# A helical minibinder against RecA from Nitrososphaerota

The starting design is a 63-residue minibinder whose two helices, joined by a loop, lie against a largely helical face of the recombinase RecA from Nitrososphaerota. The target sequence may represent just one domain of that protein. All structures and binding effects here are predictions rather than measurements, and they may be mistaken.

Target sequence: MISEILDNSGFNTLIYDDPYAKICLITSIILEFQNNTEYQKKIAYIDLDAAFTSYAKAGLIPFIEIEKIDDDIYQSQSGGLKIYLPSKDILDFIVVDLIKSMEEYSLIIFDSINSFYNLFYDKIVPSSNNSLKIGSLNQLLYFFLMLILKHTSYFNIPFLVTSMIRYKRKGVVTSNRLLNKKSSLNFYVKMKNINDLSVTILRHPKINQKNFIIKNKISSWS

Starting design: MDDIKKILDAIYAIIAKIAKKMIDKVENGDDEDPLTIEEIDQIVDAIEELIEEYKKIIKKKKK

Binder helix 1 runs from the target's V96 and K100 across F143, F144 and L140 to F120 and L137. Helix 2 returns along the target's Y142, M146 and L147 toward Y154. Salt bridges border this hydrophobic surface, including those from the binder's E27, D45 and K55 to the target's K88, K150 and E103, respectively. Each design is made from the current lead, initially the starting design, and compared with it. Residues numbered up to 63 belong to the binder, and all higher numbers to the target.

## The two helices and their ends

The first design, K25V, scores above the starting design. Position 25 lies near the end of helix 1, where lysine and valine alike only graze the target's S136. Elsewhere, K55 gains contact with the target's K100, while A19 loses D92 and V26 loses L140. E27 is also no longer near the similarly charged D89. These mixed shifts offer no clear explanation, but K25V is carried forward in the current lead.

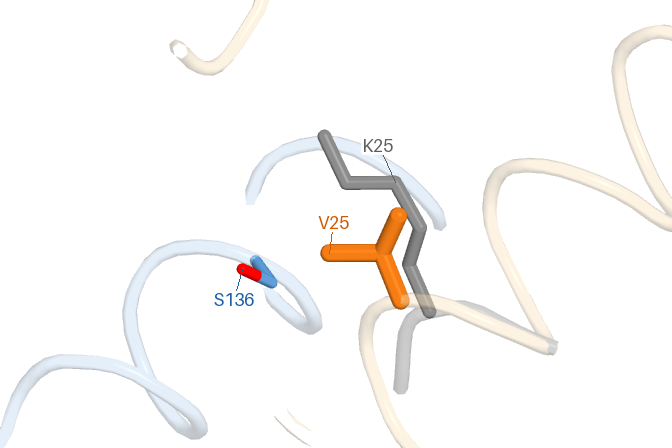
K25V beside the target's S136, with the old side chain in gray, the new one in orange and target residues in blue. Only one of the repeated predictions is pictured each time, with dashes for its possible hydrogen bonds; the text counts only contacts that most of the models share.

Combining V25P with D41P gives a far poorer predicted binder. The new design cannot be placed reliably on the target, whereas in the current lead V25 brushes S136 and D41, in helix 2, rests against Y142 and hydrogen bonds to it. Proline lacks the backbone NH that a helix needs, so putting one in each helix plausibly distorts the scaffold. Their separate effects are unknown.

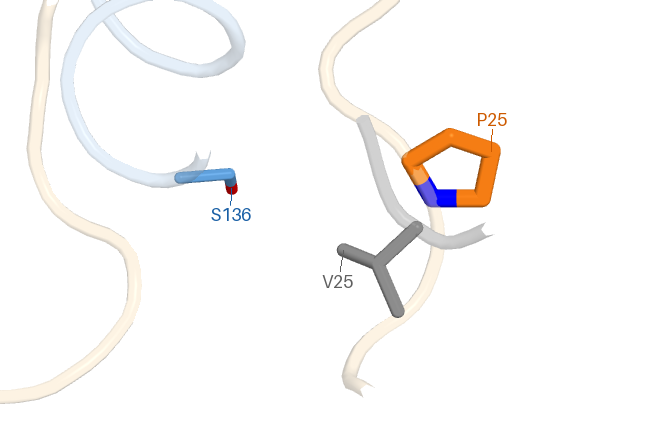
V25P and the target's S136, with the variant superimposed on the earlier design's pose.

K55A, late in helix 2, is computed to be strongly unfavorable. The lysine lies against the target's K100 and donates hydrogen bonds to the backbone of I99 and K100, while alanine makes no consistent contact. Binder residues 47, 48 and 52 also lose contacts with the target's L147, Y154 and F155, respectively. The long, positively charged side chain seems to tether this end of the helix.

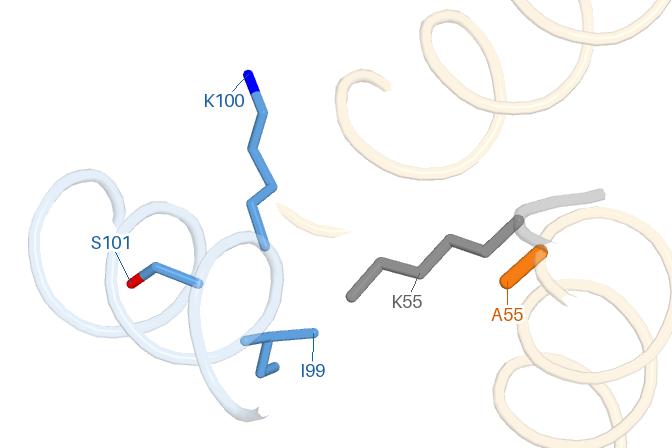
K55A with the target's I99, K100 and S101.

With I18T in helix 1 and I37M at the start of helix 2, the design scores below the current lead. Residue 18 still meets the target's F143, and residue 37 still meets Y142 and L178, so the contact partners do not explain the decline. Threonine offers the aromatic ring less nonpolar surface, and methionine is more flexible than isoleucine. Either could contribute.

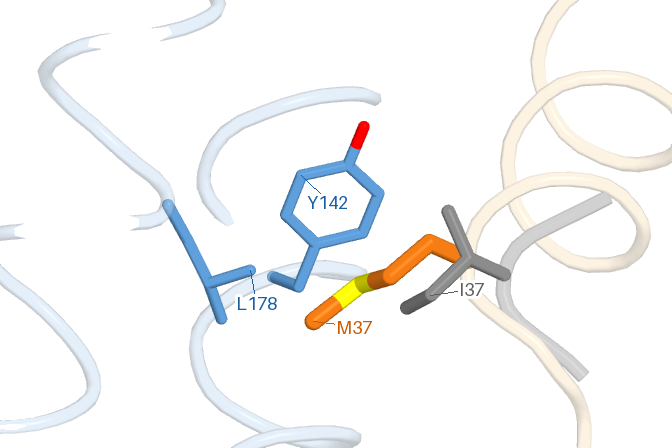
I37M against the target's Y142 and L178.

The pair E48M and E52K, one turn apart on helix 2, yields a better predicted binder. M48 keeps the glutamate's partners, the target's K150, H151 and Y154, while K52 retains Y154 and gives up F155. Methionine may suit the aromatic rings and the lysine's hydrocarbon stem better than a carboxylate does, and removing two negative charges may help near the target's E103. The gain comes despite K55 losing its backbone hydrogen bonds in this model, and it cannot be assigned to either replacement alone. Both enter the current lead.

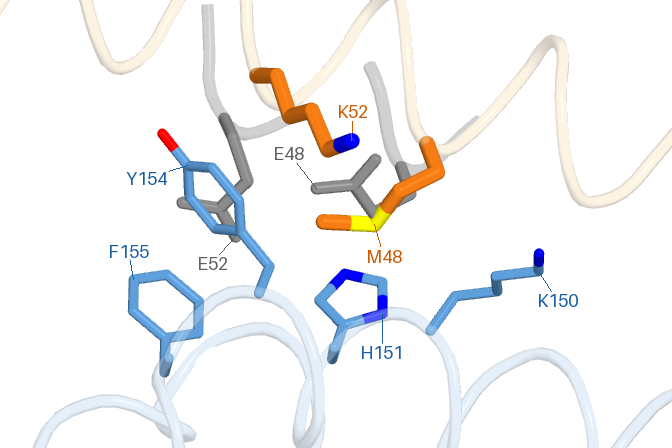
E48M and E52K alongside the target's K150, H151, Y154 and F155.

## The loop and the central face

P34K, in the connecting loop, leaves predicted binding essentially unchanged. Proline only skims the target's Q139, whereas lysine lies against both S136 and Q139. Extra contact with these polar residues apparently brings little net benefit, and the current lead keeps P34.

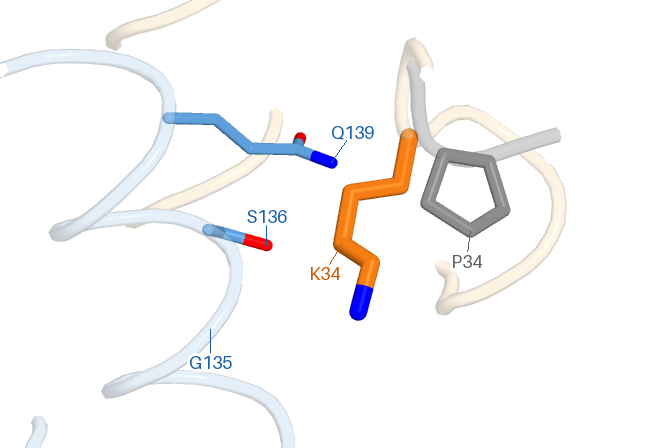
P34K near the target's G135, S136 and Q139.

Together, D31N and I40M are computed to be unfavorable. In the loop, the aspartate's marginal contact with the target's S136 disappears with asparagine. In helix 2, methionine occupies the isoleucine's place against Q139, Y142 and F143. A compact, branched side chain may fit there better, although the loop's lost charge could also matter.

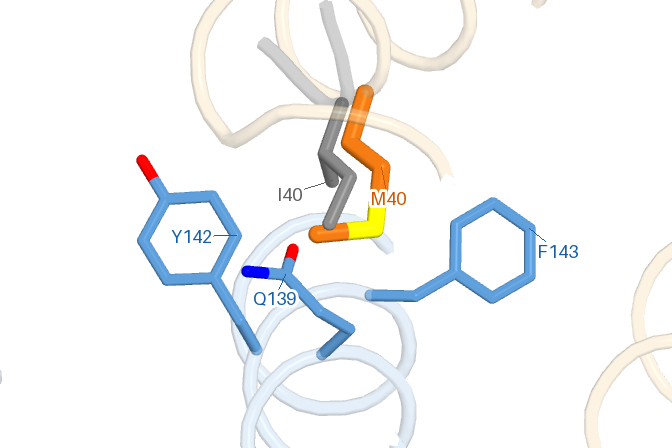
I40M among the target's Q139, Y142 and F143.

A design carrying Y12E and I47Y scores far below the current lead. In helix 1, the tyrosine's contacts with the target's I99 and K100 give way to glutamate contacts with V96 and K100, including a salt bridge to the latter. In helix 2, Y47 leans on L147, which isoleucine had only brushed. K55, meanwhile, loses its salt bridge to the target's E103. A charge beside V96 or a bulky ring near L147 may disturb the fit, and the new salt bridge evidently does not compensate.

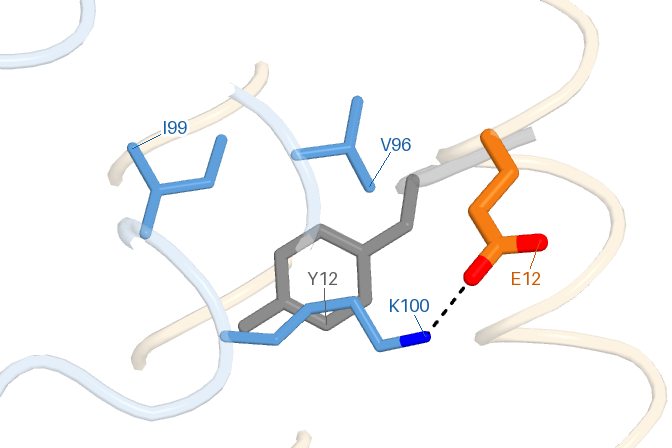
Y12E with the target's V96, I99 and K100.

When D41F and D45E are introduced in helix 2, the design scores about level with the current lead. Phenylalanine gives up the aspartate's hydrogen bond to the target's Y142 and instead reaches M146, L178, K181 and K182. E45 preserves the salt bridge to K150. New nonpolar contact may roughly offset the lost polar one, and neither replacement is retained.

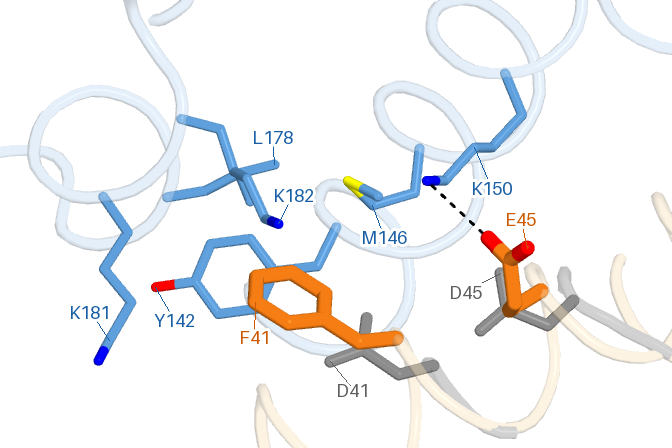
D41F and D45E with the target's Y142, M146, K150, L178, K181 and K182.

## Helix 1 and the aromatic rim

Y12K and I15V, both in helix 1, are computed to be favorable as a pair. Lysine abandons the tyrosine's contacts with the target's I99 and K100 and only just reaches V96. Valine, though smaller than isoleucine, goes from touching V96 and I99 to touching D92, V96, F143 and L147. Farther along, M22 gains a backbone hydrogen bond to the target's S136, I23 meets F120 and V25 meets L132, although a few other contacts are lost. Reduced bulk may let the whole helix settle differently, but neither replacement is tested alone. This design becomes the current lead.

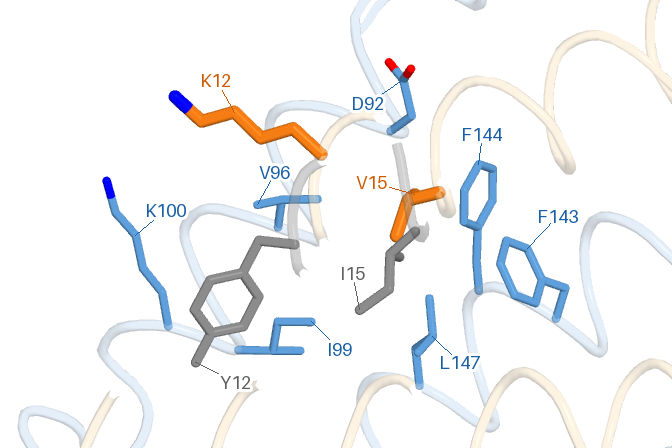
Y12K and I15V facing the target's D92, V96, I99, K100, F143, F144 and L147.

K52L is neither a better nor a poorer predicted binder. Leucine rests on the target's Y154 just as lysine does, which suggests that a stretch of hydrocarbon suffices here and that the positive charge is dispensable. The current lead retains K52.

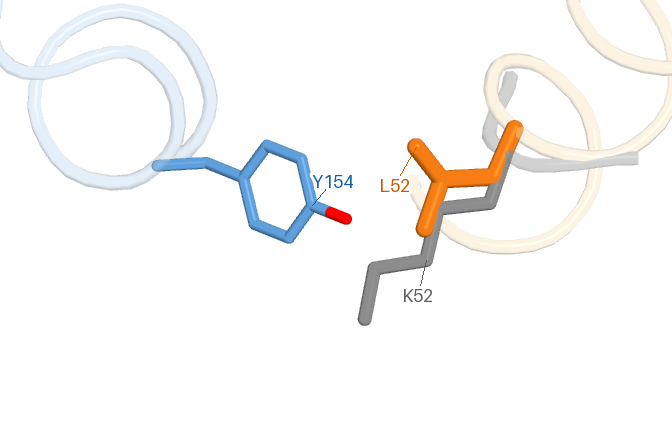
K52L beside the target's Y154.

Making M22I and V26L toward the end of helix 1 produces a much poorer predicted binder. I22 keeps the target's Q139 and L140 but loses the backbone hydrogen bond to S136. V26 lies against F120 and L137 and has a backbone hydrogen bond to K133; leucine loses all three interactions and sits against K133 and S136 instead. V25 also loses its contacts, and E27 its salt bridge to the target's K88. The side chains remain hydrophobic, so altered shape is the likely cause, with one or both displacing this end of the helix.

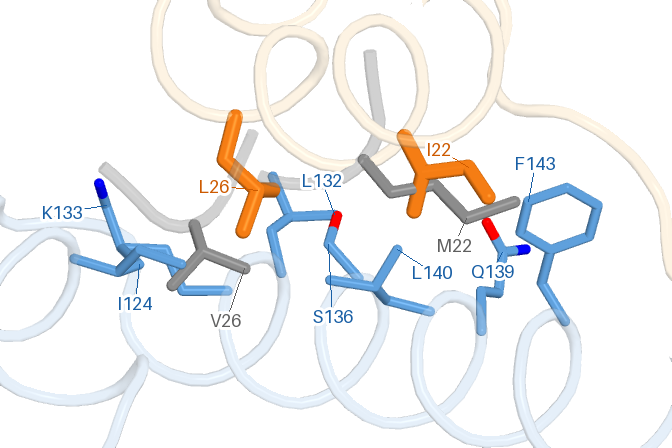
M22I and V26L near the target's L132, K133, S136, Q139, L140 and F143, with the old binder superimposed on the new pose.

## Helix 2 and the hydrophobic center

The combination of I40T and K55E scores below the current lead. Threonine keeps the target's Y142 and F143 but loses Q139. At position 55, lysine makes a salt bridge to E103 and a hydrogen bond to the backbone of K100; glutamate forfeits both, touches F155 and brings its negative charge near that of E103. Repulsion there would be consistent with the earlier K55A result, though the smaller, more polar T40 may share the cost.

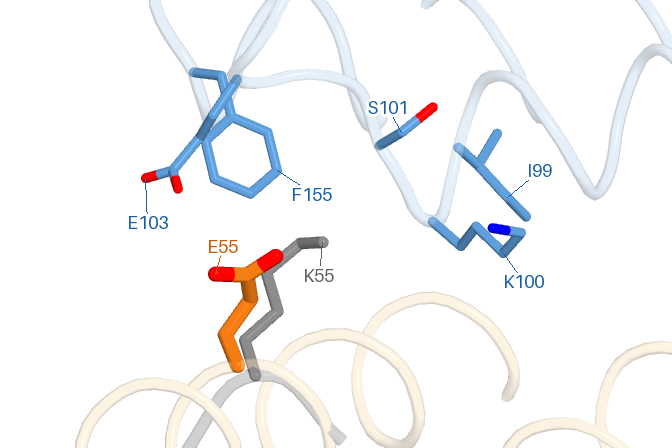
K55E with the target's I99, K100, S101, E103 and F155.

I37N is computed to be roughly neutral. Asparagine stays against the target's Y142 but loses L178, suggesting that this peripheral hydrophobic contact contributes little. That tolerance casts some suspicion on I18T in the earlier pair with I37M, without settling the matter. I37 remains in the current lead.

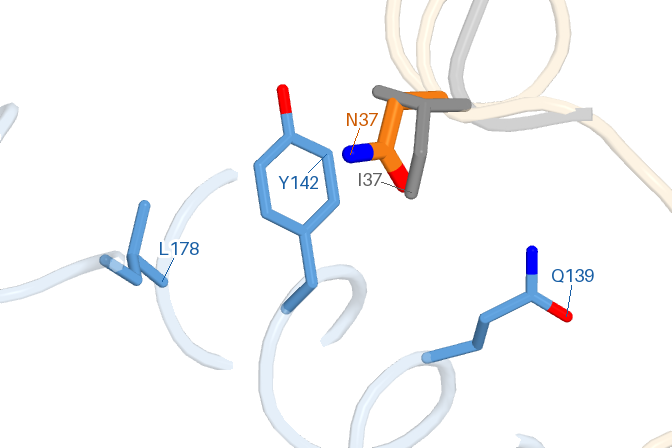
I37N near the target's Q139, Y142 and L178.

With V15W and L35T, the design scores far below the current lead. No dependable bound arrangement emerges. In the current lead, V15 nestles among the target's D92, V96, F143 and L147, and the backbone of loop residue L35 hydrogen bonds to Q139. Tryptophan is probably too large for the valine's site, although threonine could also alter the loop.

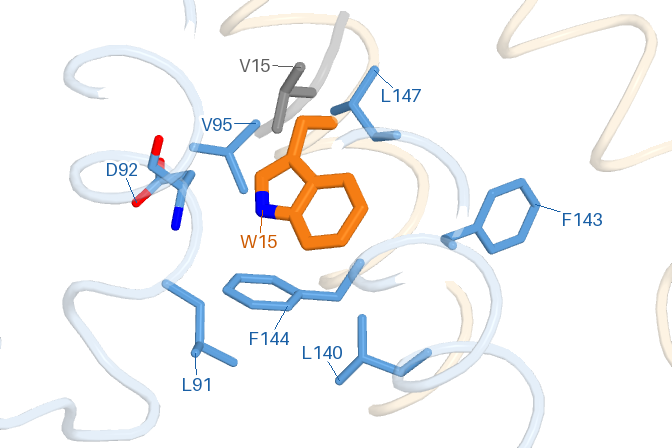
V15W with the target's L91, D92, V95, L140, F143, F144 and L147.

## What the target favors

The best design overall carries Y12K, I15V, K25V, E48M and E52K. It is a far better predicted binder than the starting design, and its interface is modelled with confidence.

Final design: MDDIKKILDAIKAIVAKIAKKMIDVVENGDDEDPLTIEEIDQIVDAIMELIKEYKKIIKKKKK

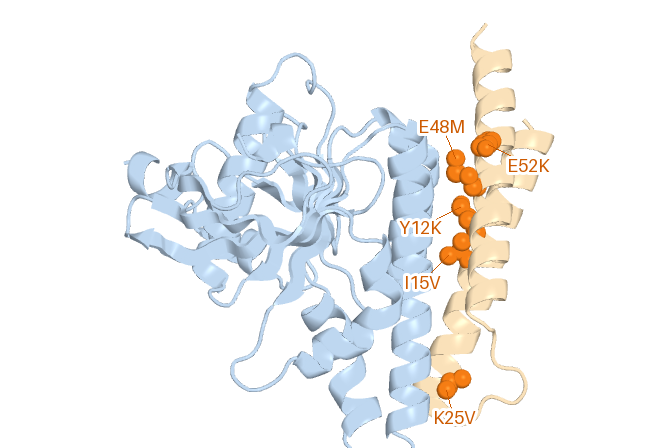
The whole final complex, with the target in pale blue, the binder in pale orange and side chains that differ from the start as orange spheres.

The predictions favor a hydrophobic center of closely matched shape. On helix 1, that means a small branched residue at 15 between the target's V96, F143 and L147, isoleucine at 18 against F143, methionine at 22 against L140, and valine at 26 against F120 and L137. Valine is also preferred to lysine at 25. On helix 2, I40, V44 and I47 cover the target's Y142, F143, M146 and L147, and an uncharged M48 lies along K150, H151 and Y154. Most of these preferences rest on paired replacements or on modelled contacts alone.

At the rim, the clearest computed preference is for lysine at 55, within reach of the target's E103 and the backbone of K100. The binder's acidic residues at 27 and 45 pair with the target's K88 and K150, while positions 34, 37, 41 and 52 tolerate quite different side chains. The predictions argue against helical prolines, large aromatics at 15 or 47, reshaping 22 and 26 together, and a short or acidic residue at 55. Added contacts or a new salt bridge do not by themselves make a better predicted binder.